A methionine on a helix, flanked by aromatic side chains, marks this site on a Bro-N domain-containing protein from Helicobacter. The binder is an 80-residue minibinder. All structures here are models, and every effect on binding is a computed estimate that no experiment has checked.

Target sequence: MQLQVFNHKDLGQVRVIGDNENPLFCLRDICEVLEIGNVSDVKNAINREFEGGVDLIYPIQDSLGRTQQATFITEPQLYFVLMRSDKPKAKPFRQWVVNEVLPSC

Starting binder: SPSSRVLRAWRPAPDGSRLGLALFRLDDYAFLVLVRVDPNGRERYLAVVPLDGPNPRRMRRFMRRIRRYFTPEEIRALAQ

In silico complex, binder last:
């Protein structure tokens, strides 16, 4: 799978793998945009409430070439997170993803 | 704006669970949501699609899945 990096001047960076039909979003990046400090709580909520849960862990390279394991979520799981979030950035993030990130995958 | 969910249609399954099709509103956005409700009342999400998204393939894929379970009349009622 090829890694794509999307940058937004106000929201930050989101790493995406897969393709337009089945994009996968780095969960830590989503939490960073939304200013959610506890990534494990989000993962646990998805596992409790979304059929199939979260089990997508993929290796990615950091800026030093080191391999890191990262959790990725599906597009429907991303919408689940955004639908339940009261964070101020949830609405602009949703807009950015739907209008800019997904079309560019 | 507060979020809201309206469950519009139901289909029973042999294991005592039910499939539900719902519209979830959040601010200016709406999502179509397919849920399974266990016999003890626990809801689990099966699929979510934005109603007004720019990618019609997402909506077509979702519609193909739900038409196996819901009639055109039931689906049309959610559009109201």
């Amino acid at each position: 799978m090829q890694l794509q990096v999307f940058n937004h001047k106000d929201l930050g960076q989101v790493r995406v793998i897969g393709d337009n039909e089945n994009p996968l979003f780095c969960l830590r990046d989503i939490c960073e945009v939304l200013e959610i400090g506890n990534v494990s709580d989000v993962k646990n909520a998805i596992n409790r409430e979304f059929e199939g849960g979260v089990d997508l862990i993929y290796p990615i390279q950091d800026s030093l070439g080191r391999t890191q394991q990262a959790t990725f979520i599906t597009e429907p799981q991303l919408y689940f997170v955004l639908m339940r979030s009261d964070k101020p950035k949830a609405k602009p993030f949703r807009q950015w993803v739907v209008n800019e990130v997904l079309p560019s995958c | 704006s507060p979020s809201s969910r309206v469950l519009r249609a139901w289909r029973p399954a042999p294991d005592g669970s039910r499939l539900g099709l719902a519209l979830f509103r959040l601010d200016d956005y709406a999502f179509l949501v397919l849920v399974r409700v266990d016999p003890n009342g626990r809801e689990r999400y099966l699929a979510v699609v934005p109603l007004d998204g720019p990618n019609p393939r997402r909506m077509r894929r979702f519609m193909r899945r739900i038409r196996r379970y819901f009639t055109p009349e039931e689906i049309r009622a959610l559009a109201q």

That methionine is the target's M83, and the binder's strands cover it and nearby F50, Y79 and F80. Binder Y45 pairs its backbone with target E49 and E51. The binder's loops and first helix reach the target's basic K91 and R94 and its polar N20, E21 and E75. Mutations always refer to the binder.

The first design is F24→Y/N55→R/R58→K. Originally, strand residue F24 rests on target M83, loop residue N55 hydrogen-bonds to target N20, and helix residue R58 binds the target's N20 backbone and E75. The predicted effect is positive, and all three mutations carry forward. R55 bonds to both the side chain and backbone of N20 and forms a salt bridge with E75. K58 also pairs with E75 and bonds to the E21 backbone, while Y24 only grazes M83. The added positive charge near the glutamates may help, but no mutation is isolated.

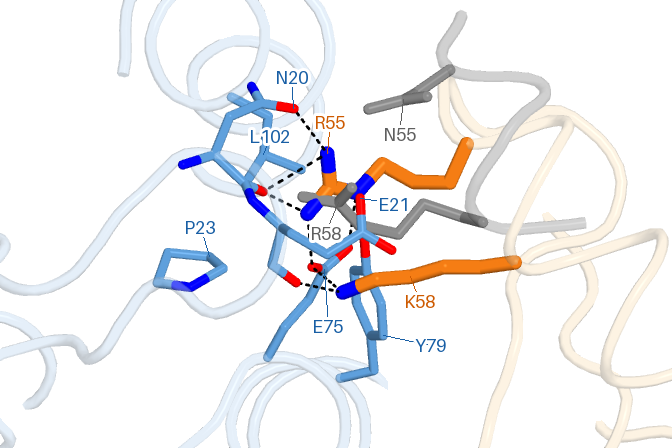
R58→K and N55→R near target N20, E21 and E75, with old side chains gray, new ones orange and target residues blue. The close-ups each come from a single predicted structure, whose polar contacts are dashed; the text counts only contacts that most of the models share.

R55→K replaces the arginine that links target N20 and E75. The predicted effect is strongly negative, and the binder finds no reliable placement. Lysine keeps the charge but offers fewer hydrogen-bonding directions, which may matter here, though the size of the loss is unexplained.

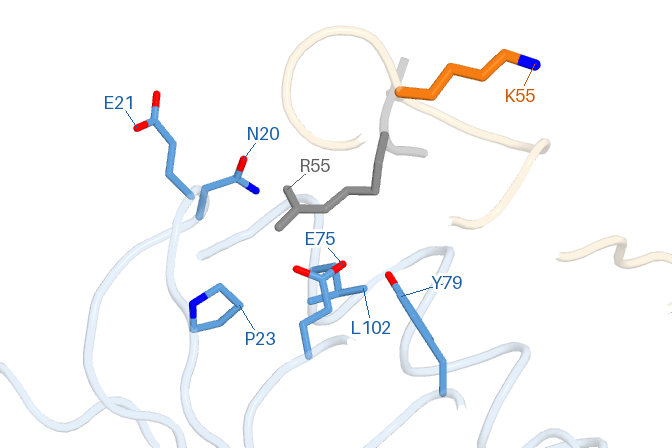
R55→K beside target N20, E21 and E75.

In D28→E/F31→L, the old loop aspartate pairs with target K91 and R94, and the old strand phenylalanine lies against target Y79, M83 and R94. The predicted effect is negative. E28 keeps only the R94 salt bridge, and L31 no longer reaches R94. Either loss could be responsible.

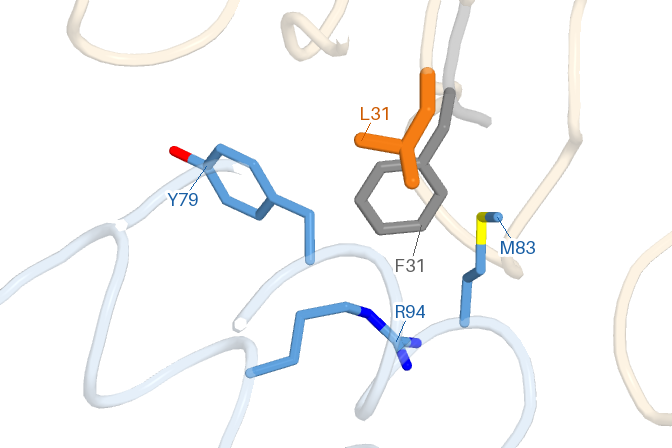
F31→L among target Y79, M83 and R94.

F31→Y adds a hydroxyl to that same ring between target Y79, M83 and R94. Here the predicted effect is positive, and Y31 joins the best design so far. The ring still meets Y79 and M83, and the residue now hydrogen-bonds to R94. Tyrosine probably suits this spot because a nonpolar surface ends at a charged group.

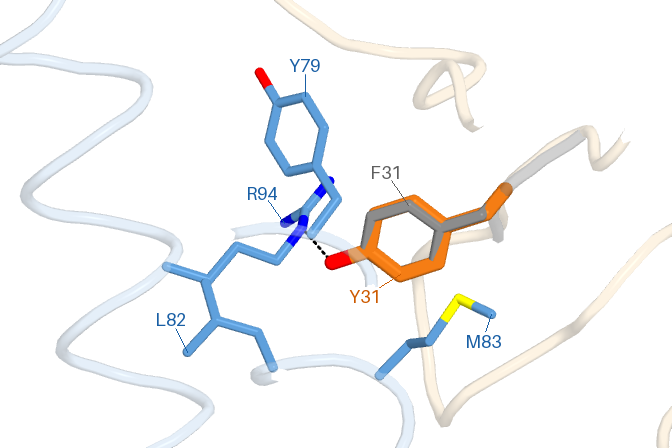
F31→Y with target Y79, L82, M83 and R94.

R55→M changes the side chain bound to target N20 and E75, with a negative predicted effect. Methionine merely brushes target V98 and L102, and binder P54 loses touch with L102. It seems to give up the polar bonds without gaining useful packing.

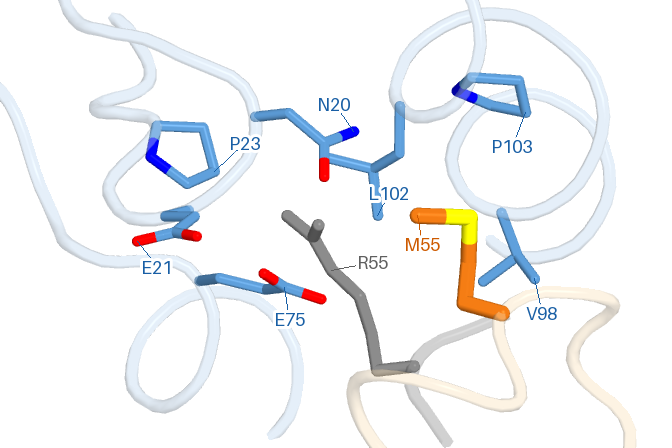
R55→M near target N20, E75, V98 and L102.

Y29→F/L46→K/K58→Q alters a loop tyrosine against target R94, a strand leucine against target E51, and the lysine that binds target E21 and E75. The predicted effect is negative. F29 adds contact with target V98 and K46 gains a salt bridge to E51, but Q58 keeps only the bond to the E21 backbone. Losing the charge beside E75 may outweigh those gains.

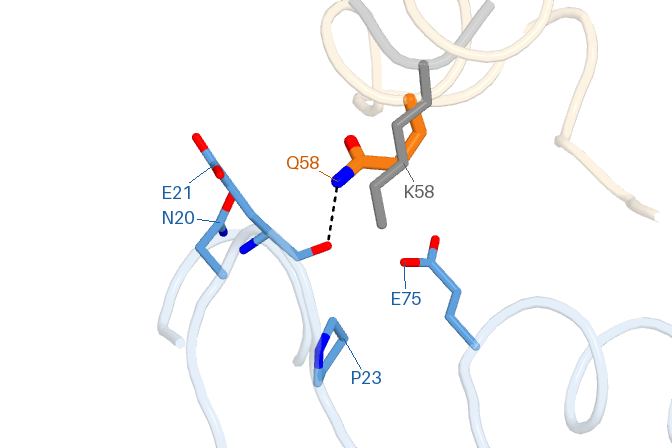
K58→Q beside target N20, E21 and E75.

Y29→H/R55→K changes the ring on target R94 and the arginine at target N20 and E75. For this pair the predicted effect is negative. H29 stays against R94, while K55 keeps the E75 salt bridge and the N20 backbone bond, touches target L102, and lacks the bond to the N20 side chain. Lysine can evidently sit here in this background, but preserving the salt bridge does not preserve the result.

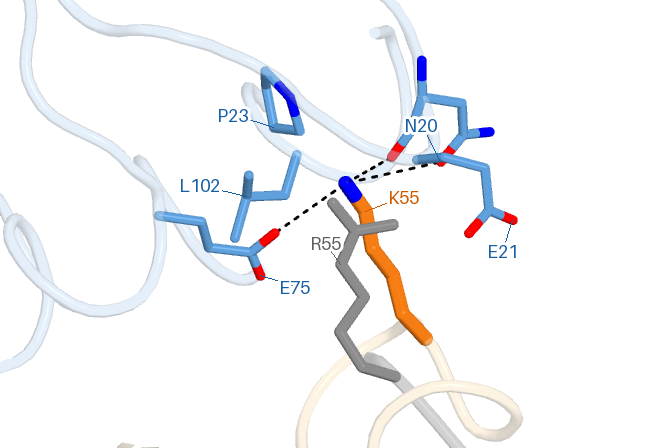
R55→K with target N20, E75 and L102.

D28→Q replaces the aspartate paired with target K91, and the predicted effect is negative. Glutamine only skims target K91 and Q95. Binder D27 picks up a salt bridge to target R94, but binder Y31 loses its hydrogen bond there. A short acidic side chain appears to fit this basic patch better.

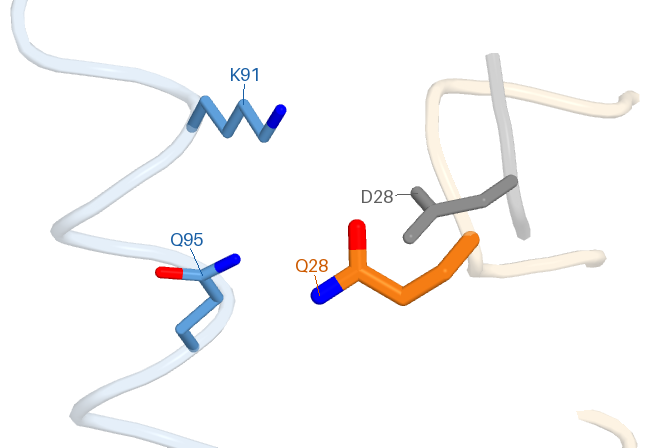
D28→Q near target K91 and Q95.

V48→R/D52→N/R55→N changes a strand valine against target F50 and Y79, a loop aspartate with no lasting contact, and the arginine at target N20 and E75. The predicted effect is strongly negative, leaving no dependable model of the complex. Forcing a long, charged side chain among the aromatic rings is a plausible cause, although the other mutations may contribute.

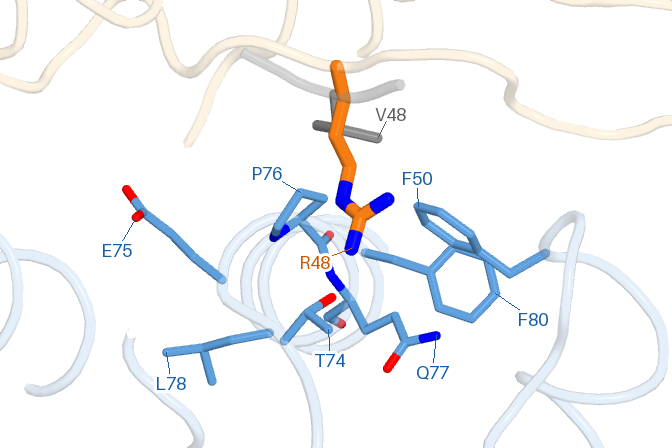
V48→R, laid onto the earlier design's pose, near target F50, P76 and F80.

In Y31→M/K58→R, the tyrosine being replaced touches target Y79, M83 and R94, and the lysine binds target E21 and E75. The combination has a large negative predicted effect, with no settled binding position. Since the starting binder docks with arginine at 58, loss of the ring at 31 is the likelier cause.

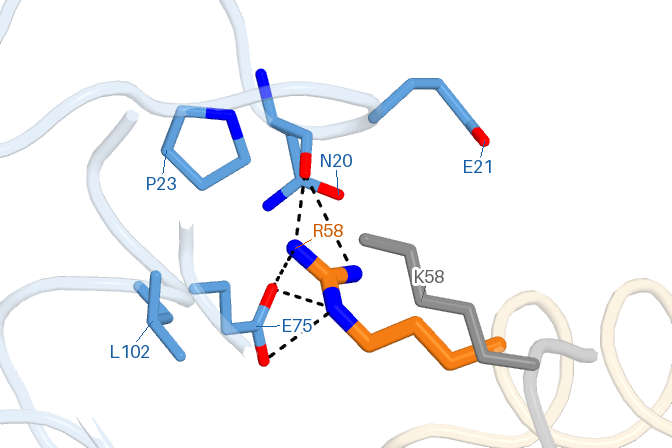
K58→R near target N20, E21 and E75.

Y31→K/E43→L/R61→Q changes that tyrosine along with a strand glutamate and a helix arginine that just graze target E49 and E21, respectively. The predicted effect is sharply negative, and the model cannot place the binder with confidence. Lysine at 31 would put positive charge beside target R94 and nonpolar M83, a likely mismatch that is not tested alone.

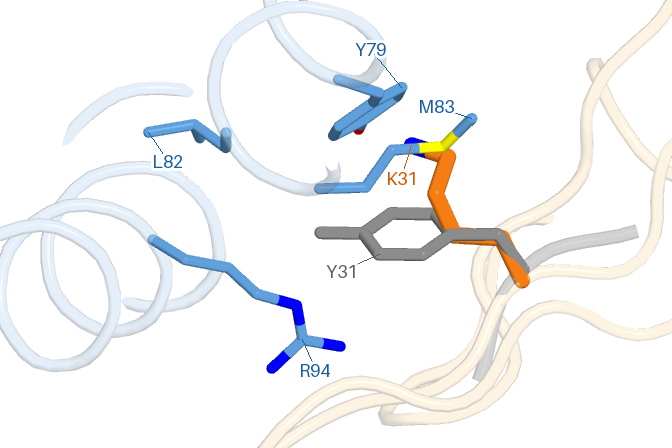
Y31→K, laid onto the earlier design's pose, among target Y79, M83 and R94.

D52→Y/R55→N changes an aspartate with no regular partner and the arginine bound to target N20 and E75. The predicted effect is negative. Y52 finds no partner either, and N55 bonds only to N20. Binder D28 switches from target K91 to R94, and binder Y31 loses its bond to R94, so the cost may be spread across both polar patches.

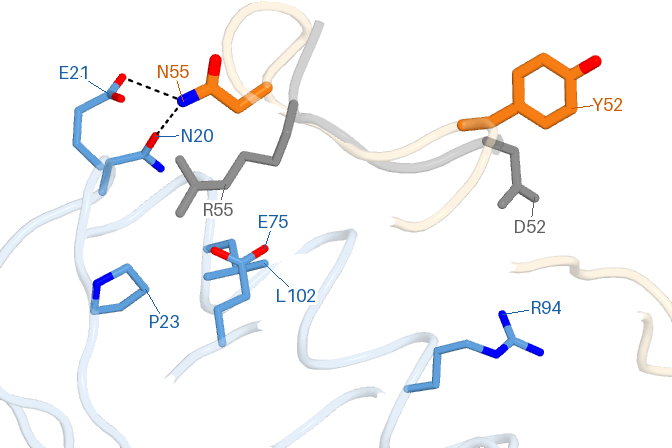
R55→N and D52→Y with target N20, E75 and R94.

Y24→L swaps a strand residue that rests on target M83. Its predicted effect is strongly negative. Leucine still touches M83, but binder V33 no longer does. A broad ring may support the packing around the methionine, though this small change in contacts hardly explains so large a loss.

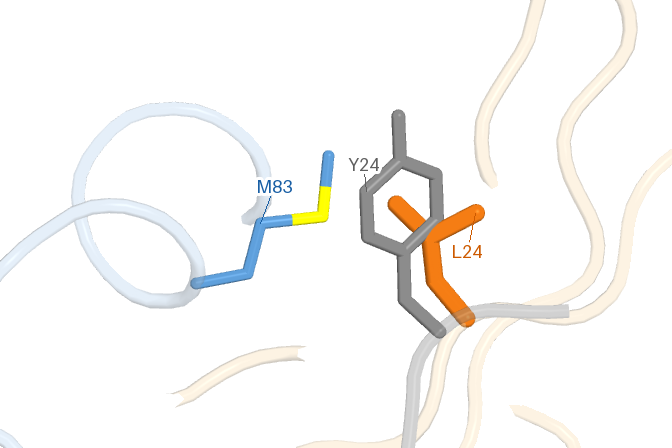
Y24→L beside target M83.

L26→Y/L46→E/D52→W changes a loop leucine on target M83, the leucine on target E51, and the unpartnered aspartate. A large negative effect is predicted. Y26 keeps contact with M83 and bonds to its backbone, but neither E46 nor W52 holds a contact. Binder Y45 loses its backbone pairing with E51, and binder Y31 its bond to target R94. Repulsion between E46 and E51 may be loosening the paired edge.

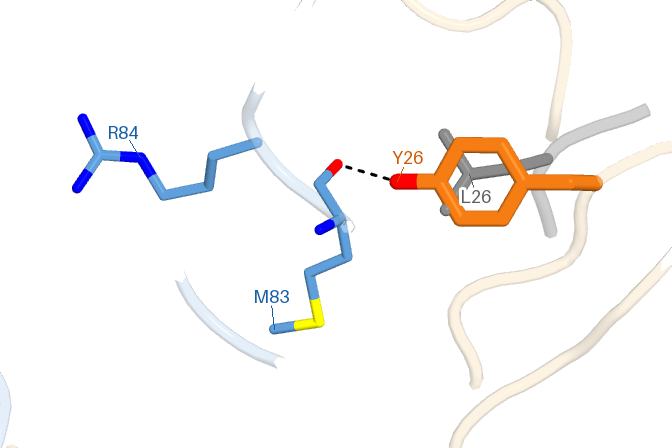
L26→Y near target M83 and R84.

In Y29→H/R44→H/P50→Y, the outgoing tyrosine touches target R94, while the arginine and proline, both on the pairing strand, meet target E51 and Y79. The predicted effect is negative. Y50 reaches target V98 as well as Y79, but H29 loses steady contact and H44 cannot sustain the salt bridge to E51. The bonds from binder D28 to target K91 and binder Y31 to target R94 also disappear, and these losses probably outweigh the extra packing.

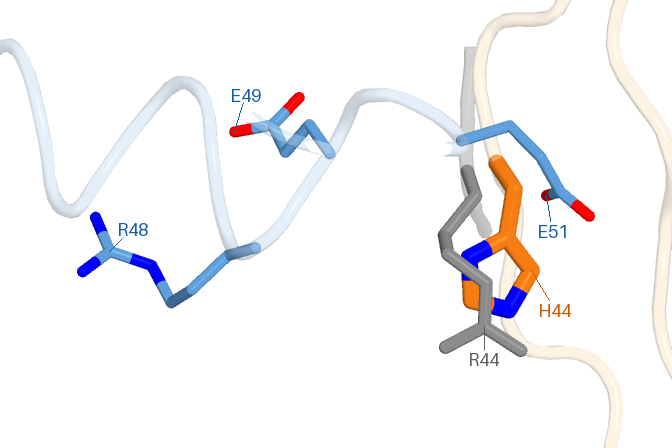
R44→H near target R48, E49 and E51.

Y45→E/R55→M replaces the tyrosine that pairs with target E49 and E51 and nestles against target F50, F80 and M83, along with the arginine at target N20 and E75. The predicted effect is strongly negative. The binder docks differently, with E45 against target Q4 and M55 lacking a steady partner. R55→M alone is less damaging, which points to the exchange of a ring for an acid in this nonpolar pocket.

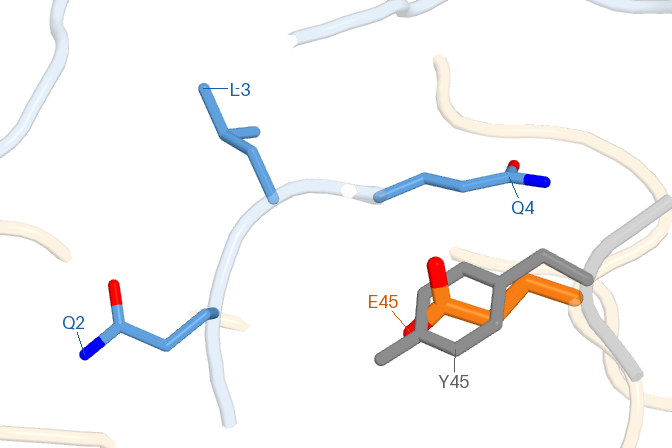
Y45→E, with the old binder laid onto the new pose, near target Q2, L3 and Q4.

L26→F/V48→I enlarges the leucine on target M83 and the valine on target F50 and Y79. The predicted effect is positive, and both mutations enter the best design so far. F26 stays on M83, while I48 touches F50, Y79, F80 and M83. Binder Y31 adds packing against target R94, although binder R55 loses its bond to the target's N20 side chain. Fuller nonpolar packing is the likely reason, but the credit cannot be divided.

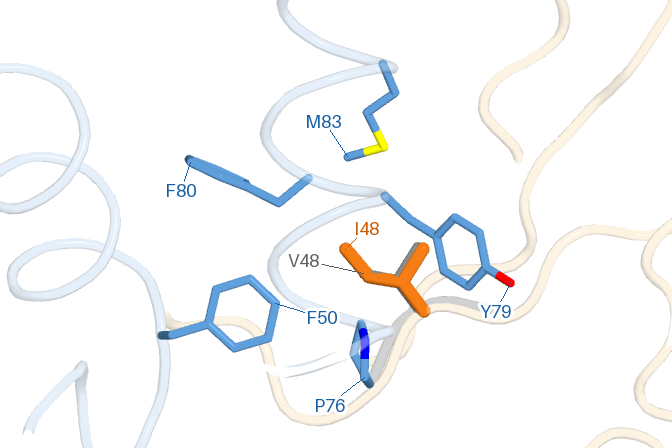
V48→I among target F50, Y79, F80 and M83.

F26→D/Y29→Q/I48→A changes the ring on target M83, the tyrosine against target K91 and R94, and the isoleucine in the aromatic pocket. The predicted effect is heavily negative, and no credible complex emerges. Together the mutations strip away nonpolar surface and put an acid by M83, probably undermining the center of the interface.

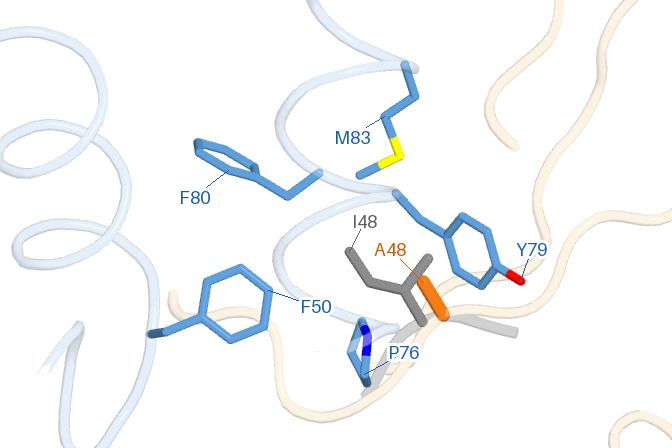
I48→A with target F50, Y79, F80 and M83.

R55→Q replaces an arginine that now binds the target's N20 backbone and E75. The predicted effect is about neutral, so R55 stays. Q55 lies against target L102, binder K58 shifts its backbone bond from target E21 to N20, and binder R36 gains a salt bridge to target E51. These rearrangements may compensate, and in this background the arginine's salt bridge appears dispensable.

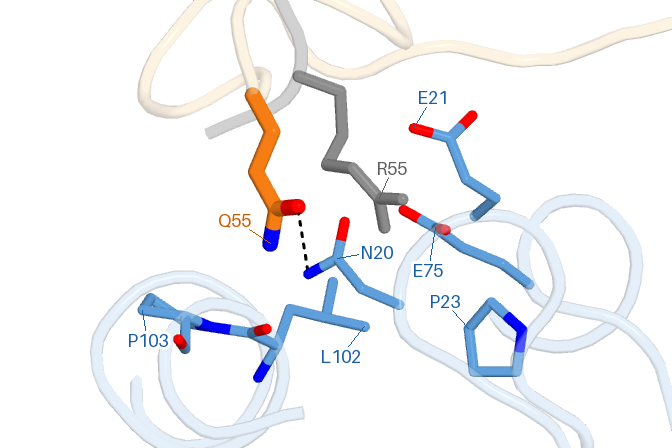
R55→Q near target N20, E75 and L102.

The best design overall carries F24→Y/L26→F/F31→Y/V48→I/N55→R/R58→K. It has a confidently modeled interface and is predicted to bind far better than the starting binder.

Final binder: SPSSRVLRAWRPAPDGSRLGLALYRFDDYAYLVLVRVDPNGRERYLAIVPLDGPRPRKMRRFMRRIRRYFTPEEIRALAQ

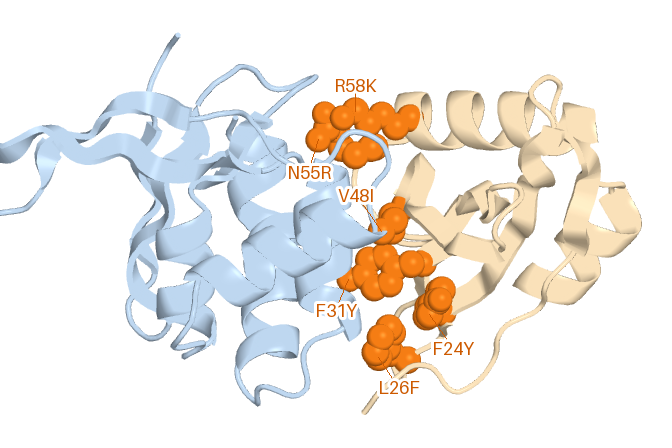
The final complex, with the target pale blue, the binder pale orange and side chains that differ from the start as orange spheres.

The predictions favor a well-filled nonpolar center around target M83, F50, Y79 and F80. The binder supplies it with rings at 24, 26 and 45 and isoleucine at 48, while Y45 also pairs its backbone with target E49 and E51. Tyrosine is favored at binder position 31, where it joins this center to target R94. The clearest single-mutation evidence is for the tyrosines at 24 and 31.

Around that center, the predictions favor complementary charges: binder D28 by target K91, binder R44 by target E51, and binder K58 by target E75, though only D28 is changed on its own. Arginine is a sound choice at binder position 55. Lysine and methionine fare worse there, while glutamine matches it in the final background.

The changes to avoid are leucine at binder position 24, loss of the ring at 31, charged or much smaller side chains in the nonpolar center, and an acid at binder position 46 facing target E51. Most of these warnings come from combined mutations, so they are less certain than the single substitutions.